Changing a minibinder against an actinomycete HIT domain protein

The target is a HIT domain-containing protein from Actinomycetes: MENDCLFCRIVNGDLEASVVHRDAMIMAFMDLIPVSPGHLLVIPVEHHEAITDLPAEVGARMWSFAHRAASAVVHVGKATGVNLWMAQGRDAQQSVFHSHLHVIPRVAGDGMVVSAPDRVADRAALDTVAEALRVRLAGSDPGISSHTPRETRAPK

The starting binder has 93 residues: GFDSEEDKKAFKKRFKKQLKINIKMDSDEEDLDKLADKGWDVLKKLGKKYAKKGYSPEQTELILMLKLQKLAAMAKNPEDPEVLAKLLEKIGQ

The two are predicted to dock like this:
């Protein structure tokens, strides 16, 4: 745990929070500055700054809990929608560098806006990027390699 | 709570450390010290406001830091002392 991390201090009990859940891998607690009533955070117990730093099992546990929590906050808070969102890095507006998954109940007029450029990409550009991604992801498949046993993409 | 010089000194040390770590400010110590003074003034205002919501002084400081980091994450030049000073003023309103 990092002494200077605000979320680590919540995990170890040095800062109070309205806790929804705690297990060996994850903790869930209410956001102090919520978009709407029921807005909560799901975090790893261990300090990991980025999405890509999360061990796969921890990330899966975080998402599994957030999926259940989304149903709960819609029911309890009478929300008409829900967002699940995570950010990695300053350009994605990550504000606390302890990875956290937001569960945000949504209601009309809640003041939250999600926007993106209104631009249609060239089909050839999409196909090019998709091919590059397929190649890279095939080399990183969990469990069994997509290559033959004699041909591996062993890390260096 | 929020009135002793000892509490102010301790807060300013923590606040400047958080600015360096989370906002990655590389400003000189005089700029950081001025920001910490402003942070203290805002913390005192929030202390009265958030005590009514059931928050301790420690939780009020946490709320201040979370608000500032959230606004800084959306700002164009968050490491600029003048930008942070304006964000602190906004939080204190």
């Amino acid at each position: 745990m990092e002494n200077d991390c605000l979320f680590c201090r919540i995990v170890n009990g040095d800062l109070e929070a309205s806790v929804v859940h705690r297990d060996a891998m994850i903790m869930a607690f209410m956001d102090l500055i919520p978009v709407s009533p029921g807005h909560l955070l799901v975090i790893p117990v261990e300090h990991h700054e980025a999405i890509t730093d999360l061990p796969a099992e921890v990330g899966a546990r975080m998402w599994s809990f957030a999926h259940r929590a989304a149903s709960a906050v819609v029911h309890v808070g009478k929300a008409t929608g829900v967002n699940l969102w995570m950010a990695q890095g300053r350009d994605a507006q990550q504000s606390v560098f302890h990875s956290h998954l937001h569960v945000i109940p949504r209601v009309a007029g809640d003041g939250m806006v999600v926007s993106a450029p209104d631009r249609v990409a060239d089909r050839a550009a999409l196909d090019t990027v998709a091919e590059a991604l397929r190649v890279r992801l095939a080399g990183s498949d969990p469990g069994i390699s997509s290559h033959t046993p004699r041909e591996t993409r062993a890390p260096k | 709570g929020f009135d002793s010089e000892e509490d102010k000194k301790a807060f300013k040390k923590r606040f400047k450390k958080q600015l360096k770590i989370n906002i990655k400010m590389d400003s000189d110590e005089e700029d950081l010290d001025k920001l910490a003074d402003k942070g203290w003034d805002v913390l005192k205002k929030l202390g009265k406001k958030y005590a009514k919501k059931g928050y301790s002084p420690e939780q009020t400081e946490l709320i201040l830091m979370l608000k500032l980091q959230k606004l800084a994450a959306m700002a164009k030049n968050p490491e600029d002392p003048e930008v942070l000073a304006k964000l602190l003023e906004k939080i204190g309103q």

The binder meets the site with its first and third helices. Helix 1 lies by the target's Asp4 and reaches Arg90. Helix 3 covers a hydrophobic patch made of the target's Leu6, Leu15, Leu32 and Ile33, then runs on to the loop bearing Gln93 and Ser95. Every structure and outcome here is computed, not measured. Each candidate is compared with its parent, the best design up to that point.

1. Against the target, the Lys17Tyr/Asn22Tyr form is predicted to perform worse than the parent. In the parent, Lys17 makes a salt bridge with the target's Asp4, and the backbone of Asn22 hydrogen-bonds to the target's Arg90. The candidate cannot be placed reliably. Losing the charge pair is a plausible cause, but so is the added bulk at either position.

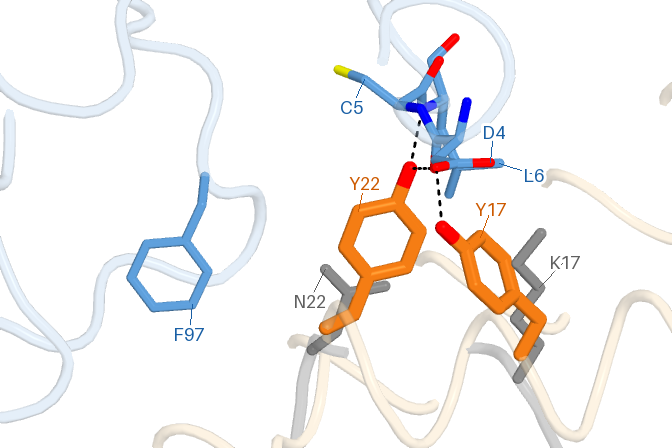
Lys17Tyr/Asn22Tyr beside the target's Asp4, Cys5, Leu6 and Phe97, with old side chains gray, new ones orange and target residues blue. These views use one predicted model apiece and draw its polar contacts as dashes; some don't hold up in repeat predictions, and the text doesn't count them.

2. If I had to sum up the prediction for Ile23Trp/Lys67Arg in a word, it'd be neutral. Ile23 only grazes the target's Arg90, and tryptophan finds no lasting partner. Arg67 rests against the target's Ile33 as lysine did, while Gln69 loses its hydrogen bond to the backbone of the target's Ser95. The larger side chains seem to add nothing useful.

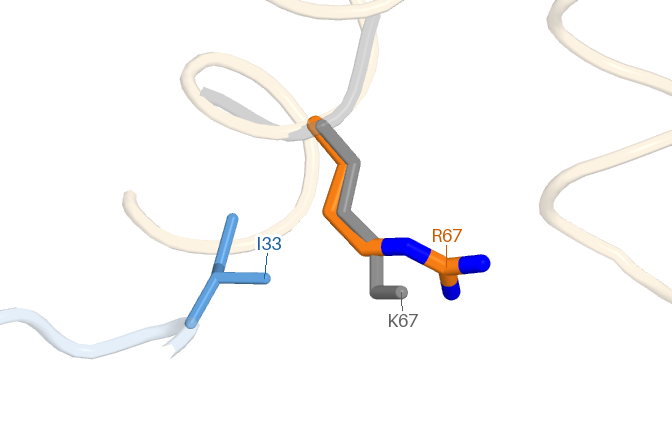
Lys67Arg with the target's Ile33.

3. If Gln59Tyr is made, the binder is expected to bind the target less well. Gln59, on helix 3, has only a marginal contact with the target's Glu16. With tyrosine there is no trustworthy model of the complex, so the contacts cannot explain the result.

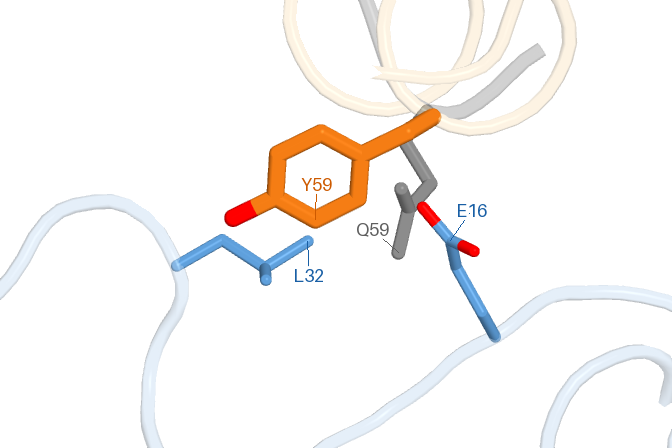
Gln59Tyr with the target's Glu16 and Leu32.

4. The Ile23Val/Lys67His form is predicted to outperform the parent. Val23 still just brushes the target's Arg90, and His67 stays against its Ile33. The differences lie elsewhere: Gln18 and Leu66 both settle onto the target's Leu6, while Gln69 eases off its Ser95. The binder may sit better on the hydrophobic patch, though neither change can be credited alone. This candidate becomes the parent.

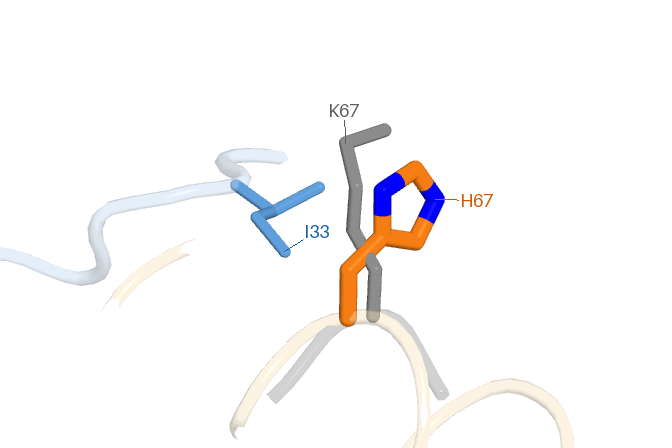
Lys67His with the target's Ile33.

5. For Ile63Leu, the computed verdict is neutral. Both isomers lie against the target's Leu32, so the branching of this helix 3 side chain appears to matter little. The parent keeps Ile63.

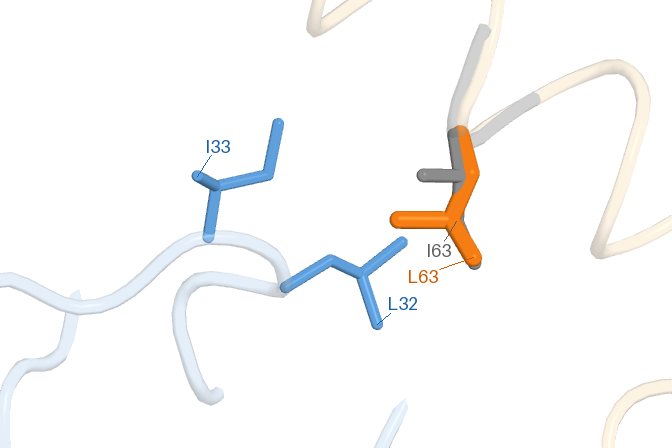
Ile63Leu with the target's Leu32 and Ile33.

6. If Gln59Tyr is made in the current parent, the binder is predicted to bind better. Gln59 here hydrogen-bonds to the target's Glu16. Tyrosine instead lies against both Glu16 and Leu32, and the binder's Ser56 takes over the hydrogen bond. Leu66 gains the target's Phe7 and Lys70 its Ile33, while Tyr55 and Ile63 leave its Leu32 and Glu58 leaves its Leu15. A ring plausibly suits this half-polar, half-greasy edge. The same change fared worse in candidate 3, so its value seems to depend on the Val23/His67 background. Tyr59 is carried forward.

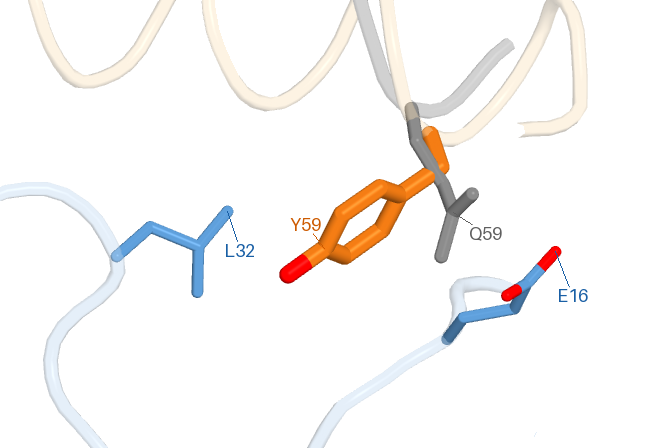
Gln59Tyr with the target's Glu16 and Leu32.

7. Against the target, Asn22Ile/Leu66Phe is predicted to perform far worse than the parent. Asn22 now hydrogen-bonds to the backbone of the target's Phe97, which an isoleucine side chain cannot do. Phe66 keeps the target's Leu6 and Phe7 and adds Ile10, Leu32 and Val96, but Val23 and Lys24 both lose its Arg90. The ring may wedge the binder out of position, or the missing hydrogen bond may be the cost. Either way, wider hydrophobic contact does not rescue the pair.

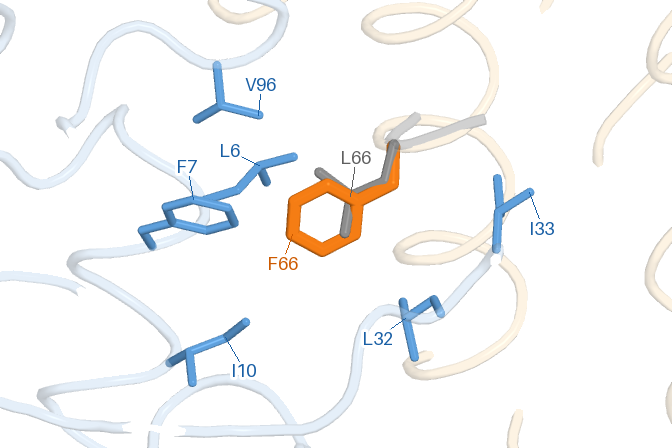
Leu66Phe among the target's Leu6, Phe7, Ile10, Leu32, Ile33 and Val96.

8. In a word, Tyr59Arg is predicted to be worse. Arginine forms a salt bridge with the target's Glu16 but gives up its Leu32. Ser56 loses its bond to Glu16 and Lys70 slips off the target's Ile33, although Gln69 regains the backbone of its Ser95. The charge pair apparently does not repay the loss of the arrangement around tyrosine.

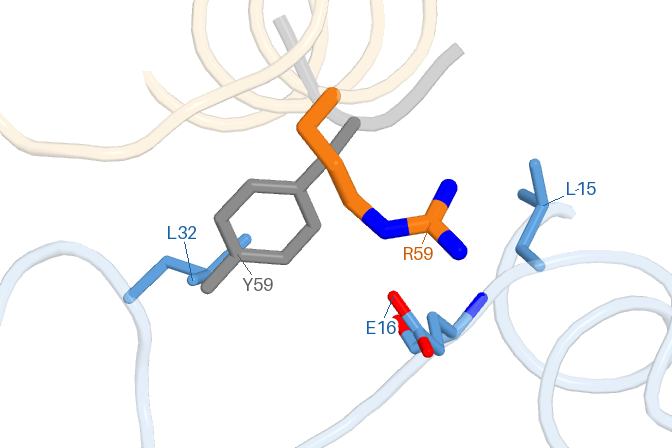
Tyr59Arg with the target's Leu15, Glu16 and Leu32.

9. With Tyr59Arg/Met65Phe, the binder is expected to bind far worse. This time Arg59 hydrogen-bonds to the backbone of the target's Glu16 and touches Ala17 and Leu32, and again Ser56 loses its bond. Phe65 presses on the target's Leu6, which methionine only skimmed, and Ile63 returns to its Leu32. The drop exceeds that for arginine alone, suggesting that Phe65 adds a cost the contacts do not reveal.

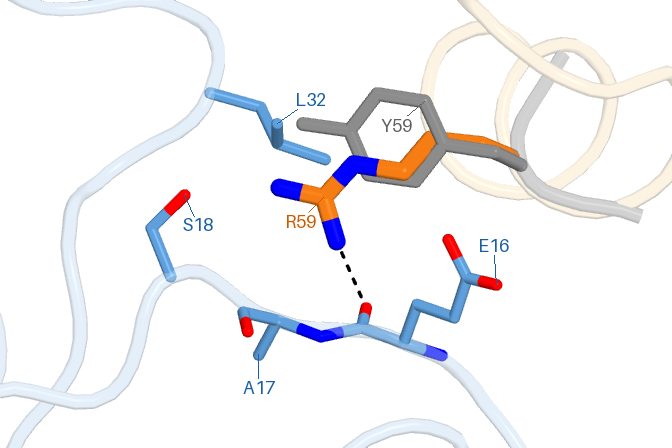
Tyr59Arg with the target's Glu16, Ala17, Ser18 and Leu32.

10. The Lys24Phe/Leu62Ile form is predicted to fall short of the parent. Phe24, in the loop after helix 1, touches the target's Arg90 and Phe97 as lysine did. Ile62 keeps the target's Leu6 and Leu15 but misses Leu32, which Tyr55 picks up. Tyr59 and Gln69 gain hydrogen bonds to the target's backbone, while Lys17 and Gln18 loosen around its Asp4 and Leu6. A β-branched residue may fit the patch less well, though Phe24 could share the blame.

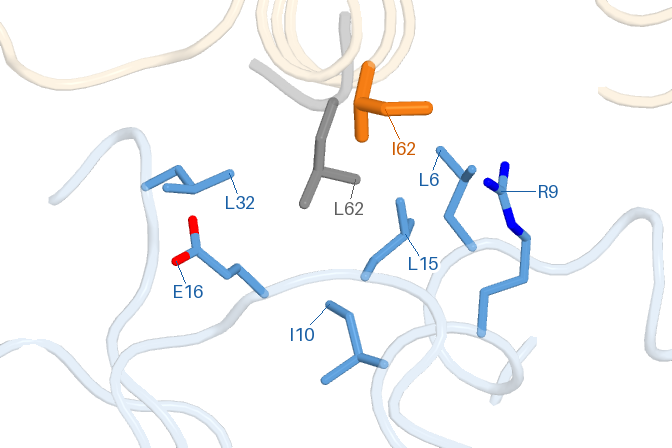
Leu62Ile with the target's Leu6, Arg9, Ile10, Leu15, Glu16 and Leu32.

11. Summed up briefly, the prediction for Gln18Phe/His67Val is far worse. Gln18 hydrogen-bonds to the backbone of the target's Asp4 and leans on its Leu6, whereas phenylalanine cannot make that bond and hardly reaches Leu6. Val67 still meets the target's Ile33. Asn22 picks up the Asp4 backbone, Lys24 swaps the target's Arg90 for a salt bridge with its Glu49, and Met65 gains its Leu6 as Leu66 loses its Phe7. I suspect the lost glutamine, but the pair cannot be separated.

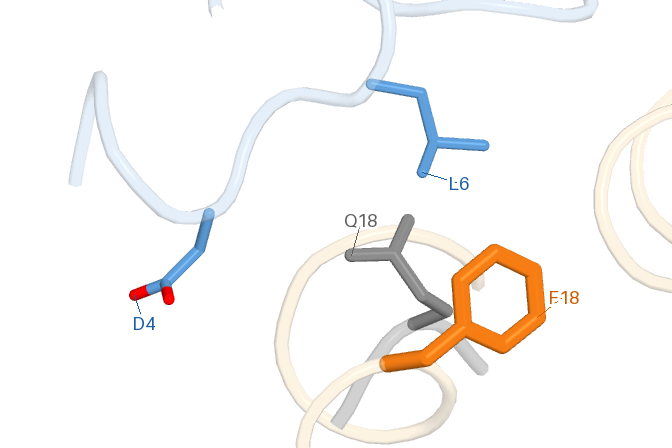
Gln18Phe with the target's Asp4 and Leu6.

12. If Lys17Arg is made, the binder is predicted to bind about equally well. Arginine preserves both the packing and the salt bridge with the target's Asp4, so either long, positive side chain seems to serve. Lys17 stays.

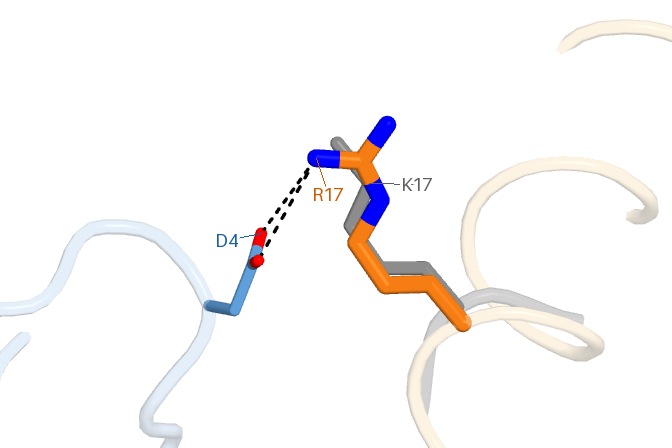
Lys17Arg with the target's Asp4.

13. Against the target, Asn22Gln/Val23Arg is predicted to perform on a par with the parent. Gln22 keeps the hydrogen bond to the backbone of the target's Phe97 and also nestles against that residue, which Lys24 leaves. Arg23 retains the main-chain bond to the target's Arg90 and adds one to the backbone of its Ser95, but brings a positive charge close to Arg90. Gains and costs may cancel, and the parent is unchanged.

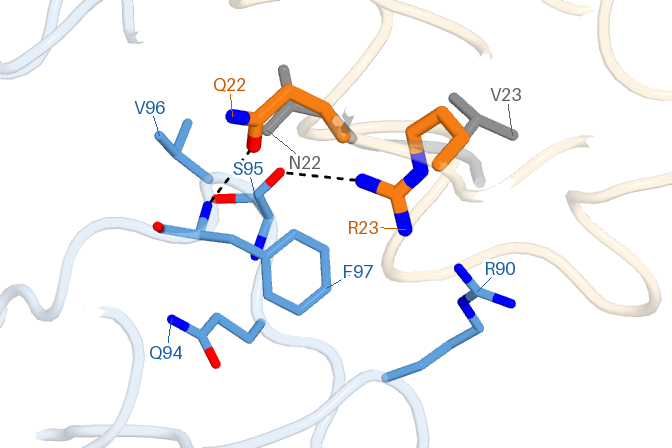
Asn22Gln/Val23Arg with the target's Arg90, Gln94, Ser95, Val96 and Phe97.

14. My summary of the prediction for Gln69Leu would be far better. In this parent, Gln69 on helix 3 only skims the target's Leu6, Ser95 and Val96. Leucine sits firmly against Ser95, though Lys24 loses the target's Arg90. Glutamine's hydrogen bond has come and gone between models, so leucine probably replaces a poorly satisfied amide in largely nonpolar surroundings, and it also favors a helix. Leu69 is kept.

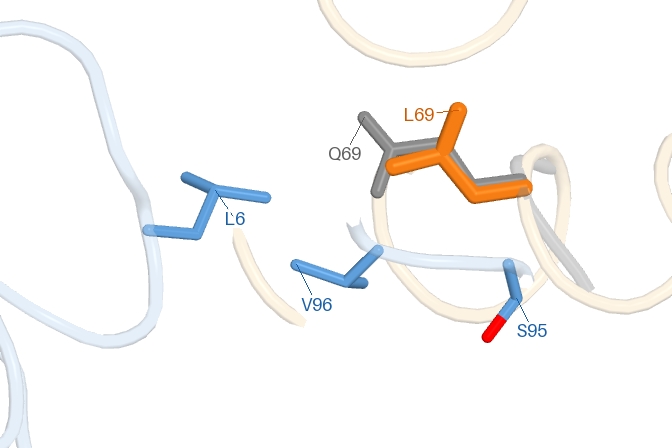
Gln69Leu with the target's Leu6, Ser95 and Val96.

15. If Tyr59Gln is made, the binder is expected to bind worse. Glutamine reclaims the hydrogen bond to the target's Glu16 from Ser56 and loses its Leu32, while Tyr55 and Glu58 return to the target's Leu32 and Leu15. This largely reverses candidate 6 and supports the ring in this background.

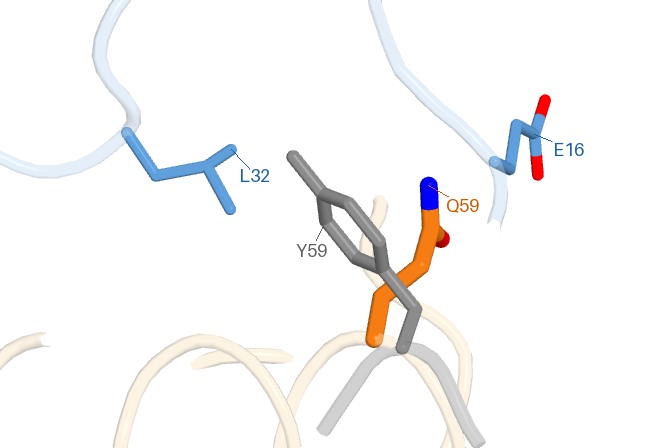
Tyr59Gln with the target's Glu16 and Leu32.

16. The Leu66Asp/Lys70Glu form is predicted to perform far worse than the parent. Leu66 lies against the target's Leu6 and Phe7, and Lys70 runs along its Ile33 and hydrogen-bonds to that residue's backbone. The candidate has no dependable placement. Burying a carboxylate in the hydrophobic patch is likely costly, and glutamate cannot donate lysine's hydrogen bond, so either change could be responsible.

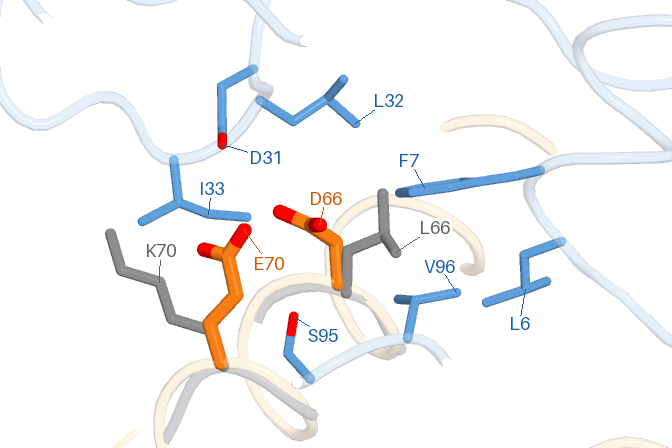
Leu66Asp/Lys70Glu laid onto the parent's pose, with the target's Leu6, Phe7, Asp31, Leu32, Ile33, Ser95 and Val96.

The best design overall is candidate 14, which carries Ile23Val/Gln59Tyr/Lys67His/Gln69Leu. Its interface is modelled with confidence, and it is predicted to bind far better than the start.

Its sequence is: GFDSEEDKKAFKKRFKKQLKINVKMDSDEEDLDKLADKGWDVLKKLGKKYAKKGYSPEYTELILMLHLLKLAAMAKNPEDPEVLAKLLEKIGQ

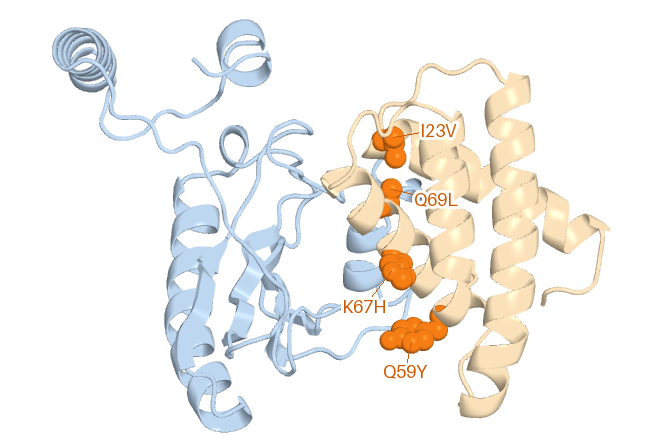
The final complex, with the target pale blue, the binder pale orange and the side chains that differ from the start as orange spheres.

The predictions favor a hydrophobic helix 3 of moderate bulk. Leu62 and Leu66 cover the target's Leu6, Phe7, Leu15 and Leu32, and leucine at 69, against the target's Ser95, gives the largest single gain. Tyrosine at 59 is preferred to glutamine or arginine once Val23 and His67 are present, apparently spanning the target's Glu16 and Leu32 while Ser56 supplies the hydrogen bond. His67 and Lys70 flank the target's Ile33.

On helix 1 they favor polar partners: lysine or arginine at 17 for the target's Asp4, and amides at 18 and 22 for the backbone of its Asp4 and Phe97. Position 23 holds the target's Arg90 through its main chain and seems tolerant, and 63 accepts isoleucine or leucine. They argue against acids at 66 and 70, phenylalanine at 65 or 66, isoleucine at 62, and replacing the polar residues at 17, 18 and 22 with aromatic or greasy ones, although all of these warnings come from paired changes.